Paired substitutions in a minibinder against a Penicillium cyanovirin-N domain

The binder covered a patch of strands and loops on a cyanovirin-N domain-containing protein from Penicillium, where a tryptophan lay beside a run of mostly polar residues. Every structure and outcome described here came from computation, and no affinity was measured.

Target sequence: MHLGKTLALFCLSPGALSYVITAYRNDDCSGESKRVNVWDNTCRDTNIFATKSIRVEKYGGRHQKATFFTNNGCGTAVSARYAWWADGGDGSFKKGACLKFDHDIHAYGSVSS

Starting binder, a helical chain of 71 residues: QTLFEKYMGMMEKRMPPEAKKLFKKMPRKLKMKYFRKLVRLLKESGDDPDDIFQMVMSEMMEDFKAILAAQ

Modelled complex:
């Protein structure tokens, strides 16, 4: 049952994909917060606050990478950026968990291969 | 600067480098298709313009990737 649905989603996912987080100002998923939908192949760096933690609300697609940047903008030359599989595949980007950053995050990105 | 050029510049500014490379290869006809959708949604939807931009950008990129995969 699960395998059949997974294969159908993979084969029939031609549309836009996104992941959804709640971003928090404090590093313990408390304080000011904002629910943010991050569409694949985009960079969210406007109308956000310096982010110290997140919760995953909705997984993104297979092969989608959720990326988090210490600079405003989603450049490639950032040593402090963080990246996880947006579908929860690597285990760290999990619904329900509070993901703490060691640095203030100023951009949320998505890209897929 | 036309509205088309303004909106395409706003999209490109909001793209990761890999997406920018693909966007630069995109045919003008496809960019125009999604520009018309963007304008329509901005006029008709009550949604946040930033959310509309990013949704349309993502759909456009997926459409182009599908076109390339079919070649």
């Amino acid at each position: 049952m699960h395998l059949g649905k997974t294969l159908a989603l993979f084969c029939l996912s031609p549309g836009a994909l996104s992941y959804v987080i709640t971003a928090y100002r404090n590093d313990d998923c408390s304080g000011e917060s904002k629910r943010v939908n991050v569409w694949d192949n985009t960079c969210r760096d406007t109308n956000i606050f310096a982010t110290k933690s997140i919760r995953v609300e909705k997984y993104g697609g297979r092969h989608q990478k959720a990326t988090f940047f210490t600079n405003n903008g989603c450049g490639t030359a950032v040593s402090a950026r963080y990246a996880w599989w947006a579908d929860g595949g690597d285990g760290s980007f999990k619904k329900g968990a509070c993901l703490k950053f060691d640095h203030d995050i100023h951009a949320y990105g998505s890209v897929s291969s | 600067q036309t509205l088309f050029e303004k909106y395409m510049g706003m999209m490109e500014k909001r793209m990761p480098p890999e997406a920018k490379k693909l966007f630069k290869k995109m045919p003008r006809k496809l960019k125009m298709k999604y520009f018309r959708k963007l304008v329509r949604l901005l006029k008709e939807s009550g949604d946040d313009p930033d959310d509309i931009f990013q949704m349309v950008m993502s759909e456009m990129m997926e459409d182009f990737k599908a076109i390339l995969a079919a070649q």

Initially, binder helix 4 lay across target W39 to R44, while the end of helix 1 and the following loop met the same region. Each mutant was compared with its parent, the best design at that point, and its substitutions were carried forward only where stated. Residues belong to the binder unless marked as the target's.

1. M57->I and S58->A altered helix 4, where M57 rested on target T42 and S58 touched target W39 and hydrogen-bonded to the target D40 backbone. Predicted affinity was essentially unchanged, and the parent was kept. Alanine lacks serine's hydroxyl, but the mutant's pose was too uncertain to show how this was accommodated.

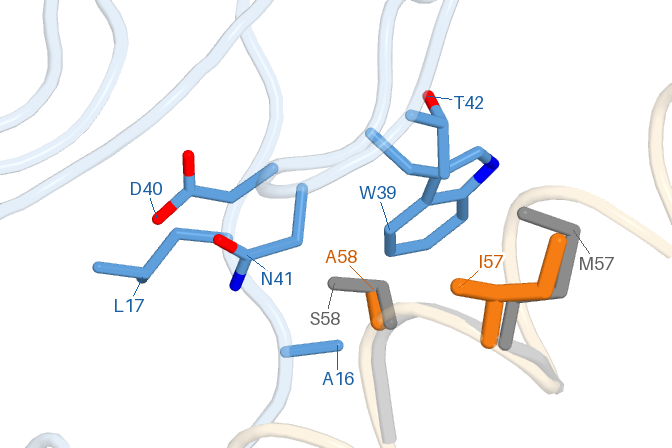
S58->A and M57->I laid onto the parent's pose, with old side chains gray, new ones orange, and target residues, including W39, D40 and T42, blue. These views use one predicted model apiece and draw its polar contacts as dashes; the description keeps to bonds found in a majority of the models.

2. R14->T was paired with E59->K. R14 had a backbone hydrogen bond to target C43, a salt bridge to target D45 and contact with target T46, whereas E59 grazed target A16. The pair was predicted to destabilize the complex. No reliable pose emerged, though a β-branched threonine may have suited the end of helix 1 poorly.

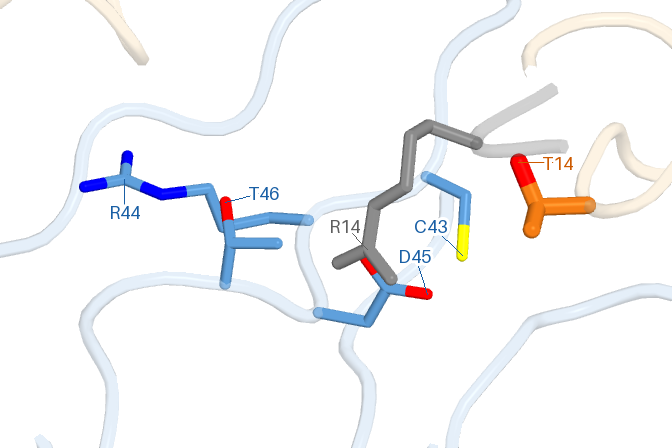
R14->T beside target C43, D45 and T46.

3. A19->R and E62->D replaced an alanine that brushed target N41 and a glutamate lying against target G15, near the like-charged target D40. Predicted affinity decreased. Aspartate kept the negative charge and arginine added bulk, but without a dependable model the cause remained open.

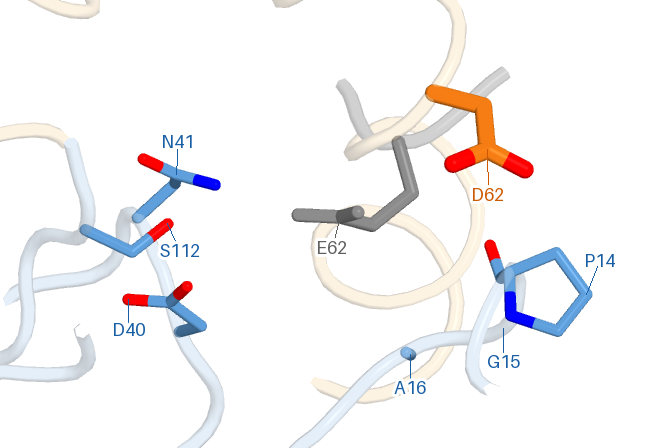
E62->D laid onto the parent's pose near target G15, D40 and N41.

4. P16->N changed a loop proline lying against target N41 and T42, and M57->I again changed a contact with target T42. The modelled interface improved, and this mutant became the parent. N16 made a backbone-to-backbone hydrogen bond with target N41 and also bonded to the target S110 backbone. I57 stayed on target T42, P17 gained contact with target C74, and R14 lost its salt bridge. Asparagine offers donors that proline lacks, which plausibly helped, although its effect was not isolated.

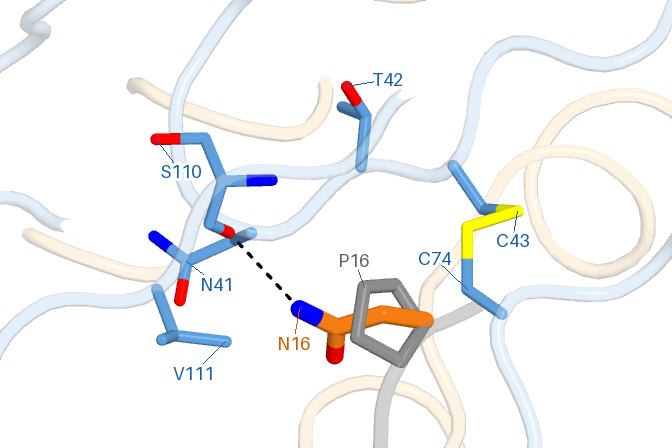
P16->N among target N41, T42 and S110.

5. N16->L replaced that asparagine, with its bonds to target N41 and S110, while D47->E lengthened a loop residue lacking a steady partner. The result was a predicted loss. L16 kept the backbone bond and touched target N41, T42 and C43, but lost the bond to target S110. New contacts elsewhere, with target L12 and T46, did not compensate, suggesting that position 16 preferred a polar side chain.

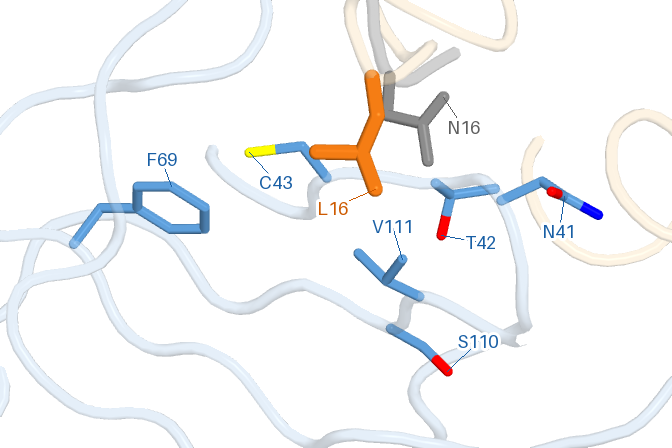
N16->L beside target N41, C43 and S110.

6. D47->L and D51->W removed two carboxylates, the first without a lasting contact and the second hydrogen-bonded to target N37 and W39. Predicted affinity decreased sharply, and the binder could not be placed reliably. Tryptophan is much larger than aspartate and cannot replace it as an acceptor, making position 51 the likelier cause.

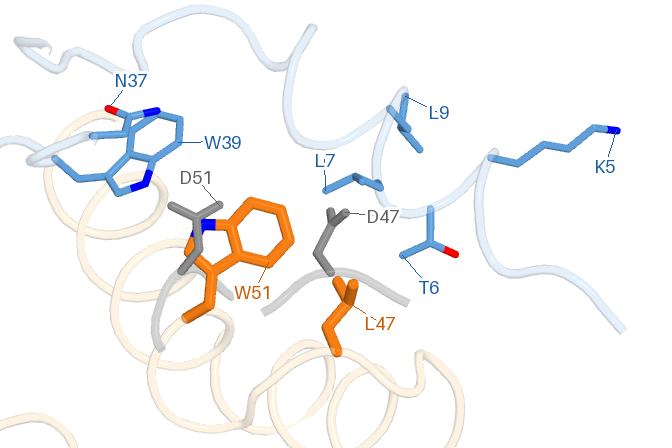
D51->W and D47->L with target L7, L9, N37 and W39.

7. N16->L was combined with I57->Y, changing the residue bonded to target N41 and S110 and the one resting on target T42. The modelled interface deteriorated. The binder shifted, with Y57 reaching target W39 and the target D40 backbone, and L16 again lacking the bond to target S110. D50 gained a salt bridge to target R44, but R14 approached that same positive charge, D51 lost its bond to target W39, and P17 left target C74. The bulky tyrosine may have forced this rearrangement.

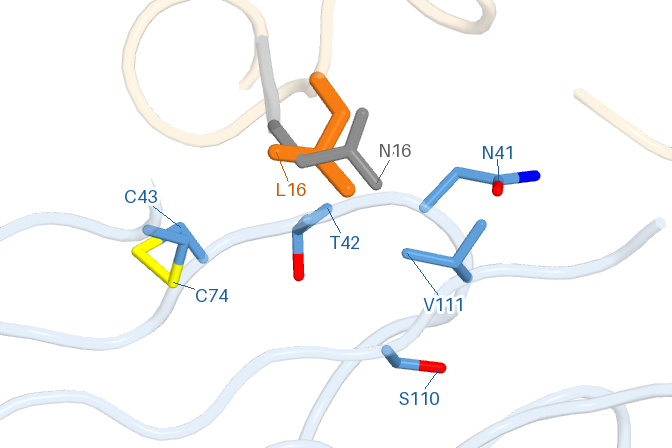
N16->L near target N41, T42 and S110.

8. M15->N and E59->S affected marginal contacts, those of M15 with target N41 to C43 and of E59 with target S13 and A16. A large predicted loss followed, with no trustworthy pose. Such light contacts did not explain it, although methionine may have supported the binder's own loop.

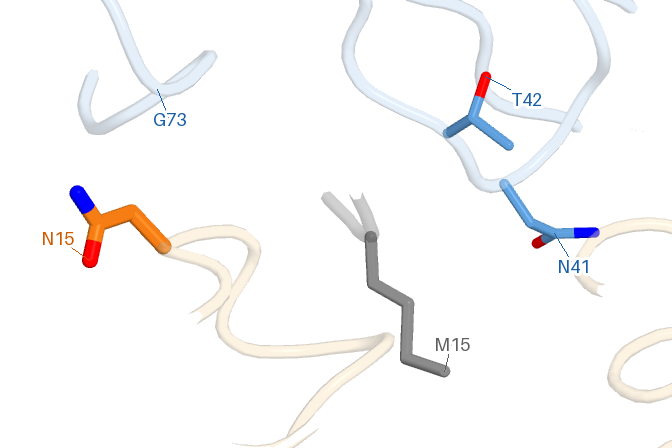
M15->N laid onto the parent's pose near target N41, T42 and G73.

9. P17->A and D50->S replaced the helix 2 proline against target C74 and an aspartate just within reach of target N47. Together they were predicted to destabilize the complex. The mutant's placement was uncertain, but losing either the rigid ring or a negative charge near target R44 could have contributed.

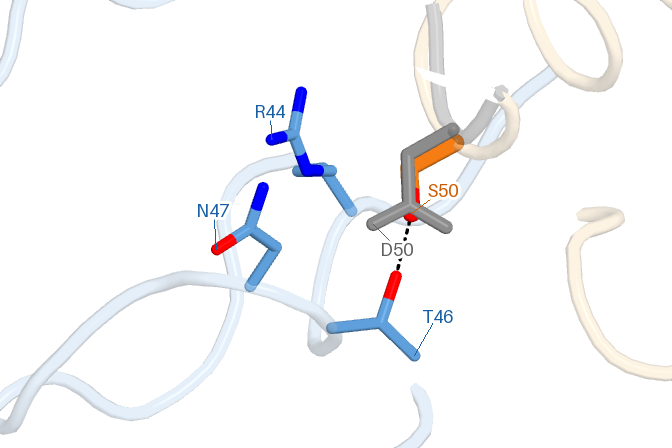
D50->S beside target R44, T46 and N47.

10. Q54->M changed a residue lying on target W39 and T42, and E59->D shortened one that skimmed target S13 and A16. Predicted affinity held about level, so the parent stayed. M54 contacted target W39, T42 and R44, while D59 remained peripheral. Methionine, similar in length to glutamine, apparently filled the same space.

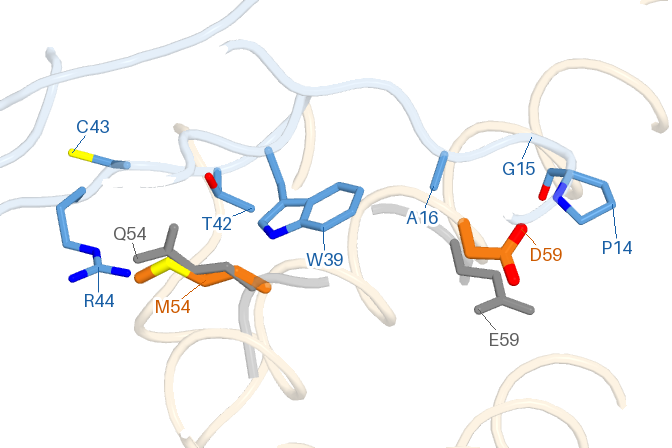
Q54->M and E59->D with target A16, W39, T42 and R44.

11. P17->S accompanied D50->S, again altering the contact with target C74 and the faint one with target N47. Predicted affinity decreased, and no pose was well defined. Neither alanine nor serine at position 17 had matched the parent, but the shared D50->S could equally have explained both losses.

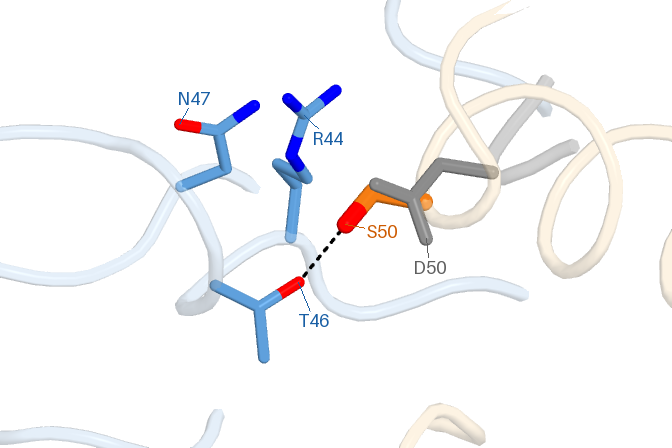
D50->S with target R44, T46 and N47.

12. L41->R changed a helix 3 residue with no persistent target contact, and E59->L replaced the glutamate at the fringe of target S13 and A16. The pair was predicted to stabilize the complex greatly, and both were carried forward. L59 settled against target A16, Q54 gained hydrogen bonds to target T42 and R44, and R41 found no steady partner. Hydrophobic contact between leucine and the alanine methyl was the simplest explanation, though R41 could have acted indirectly.

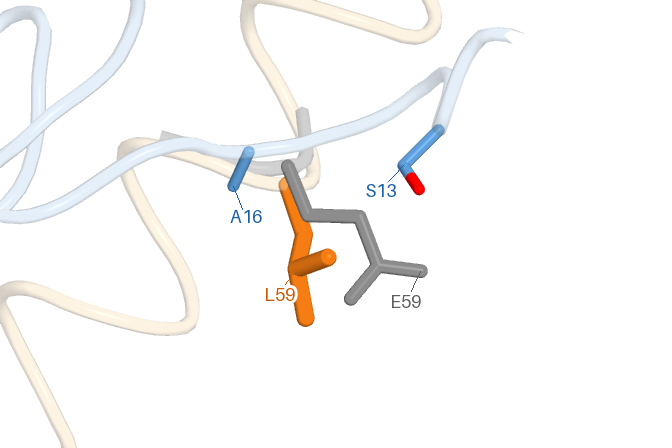
E59->L beside target S13 and A16.

13. D51->Y and M55->L both altered partners of target W39, to which D51 hydrogen-bonded and against which M55 lay. The predicted loss was large, and the binding geometry was unresolved. As in mutant 6, an aromatic ring probably substituted poorly for the small acceptor, and branched leucine may also have fitted the indole less well than flexible methionine.

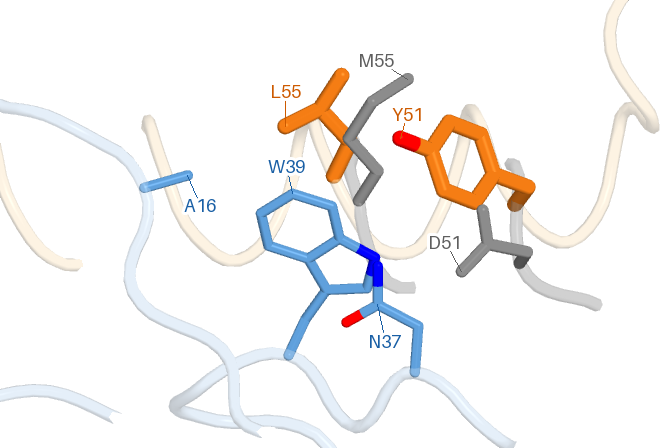
D51->Y and M55->L around target N37 and W39.

14. I57->H and S58->R replaced the isoleucine on target T42 and the serine nestled against target W39 and the target D40 backbone. Predicted affinity decreased steeply. No credible pose was obtained, but arginine was probably too large for a site where the helix ran so close to the target.

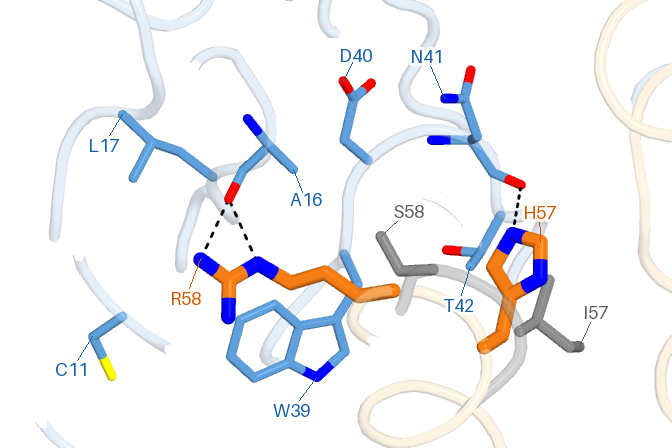
S58->R and I57->H near target W39, D40 and T42.

15. R14->K and P17->R changed the residue backbone-bonded to target C43 and the proline on target C74. The modelled interface deteriorated severely. K14 preserved the backbone bond, but R17 only grazed target G75, and Q54 lost its bond to target R44. Removing the proline seemed the likelier cause, consistent with mutants 9 and 11.

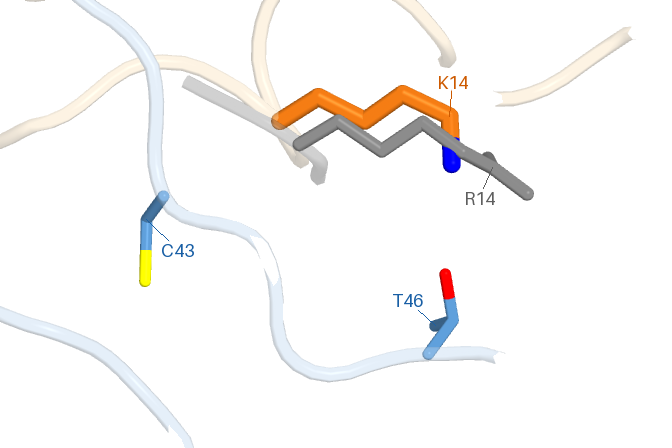
R14->K beside target C43 and T46.

16. R14->M came with Q54->H. R14 held the backbone bond to target C43, while Q54 lay against target W39, T42 and R44 and hydrogen-bonded to the latter two. Predicted affinity increased, making this mutant the parent. M14 kept the backbone bond, and H54 kept the packing and the bond to target R44. The bonds from N16 to target S110 and from D50 to target N47 disappeared, so contacts alone did not explain the gain. A snugger ring or less positive charge near target R44 may have helped.

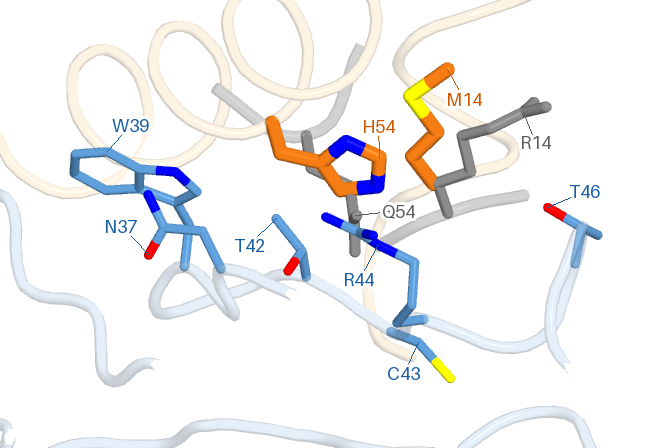
Q54->H and R14->M with target W39, T42, C43 and R44.

17. M55->W and S58->L enlarged two residues touching target W39, of which the serine also bonded to the target D40 backbone. They were predicted to destabilize the complex strongly, leaving the pose in doubt. Crowding around the target's indole was a likely reason, since small alanine at position 58 had been tolerated in mutant 1.

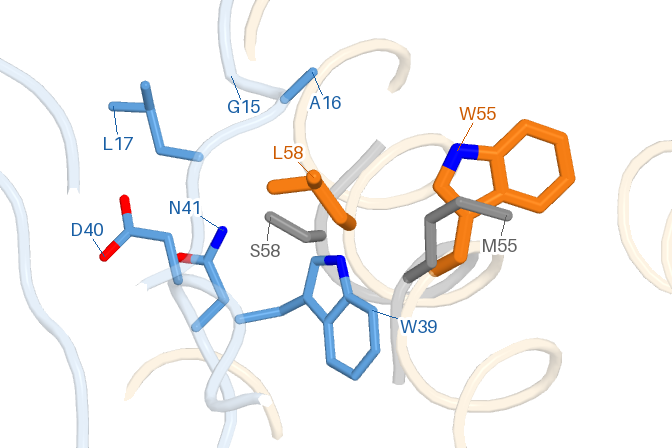
S58->L and M55->W around target W39 and D40.

The best design was mutant 16, which carried R14->M, P16->N, L41->R, Q54->H, M57->I and E59->L. It showed a large predicted gain over the start and a confidently modelled interface.

Final sequence: QTLFEKYMGMMEKMMNPEAKKLFKKMPRKLKMKYFRKLVRRLKESGDDPDDIFHMVISLMMEDFKAILAAQ

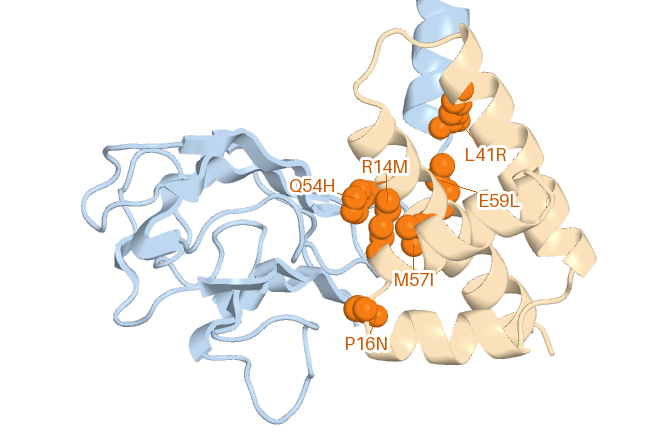
The final complex, with the target pale blue, the binder pale orange and side chains differing from the start as orange spheres.

The predictions favored a helix fitted closely around target W39, with a small acceptor at position 51, a flexible hydrophobic side chain at 55 and a small residue at 58. Alongside these, they favored histidine at 54 spanning target W39, T42 and R44, isoleucine at 57 on target T42, and leucine at 59 on target A16. D50 paired with target R44, while A19, M61, E62 and K65 surrounded target N41.

Between helices 1 and 2, the predictions favored backbone hydrogen bonds from positions 14 and 16 to target C43 and N41, with no need for a positive charge at 14. Methionine at 15, asparagine at 16 and proline at 17 completed this segment. Because substitutions came in pairs, these individual preferences remained inferences. The predictions weighed most against aromatic rings at 51, added bulk at 55 and 58, and replacement of M15 or P17.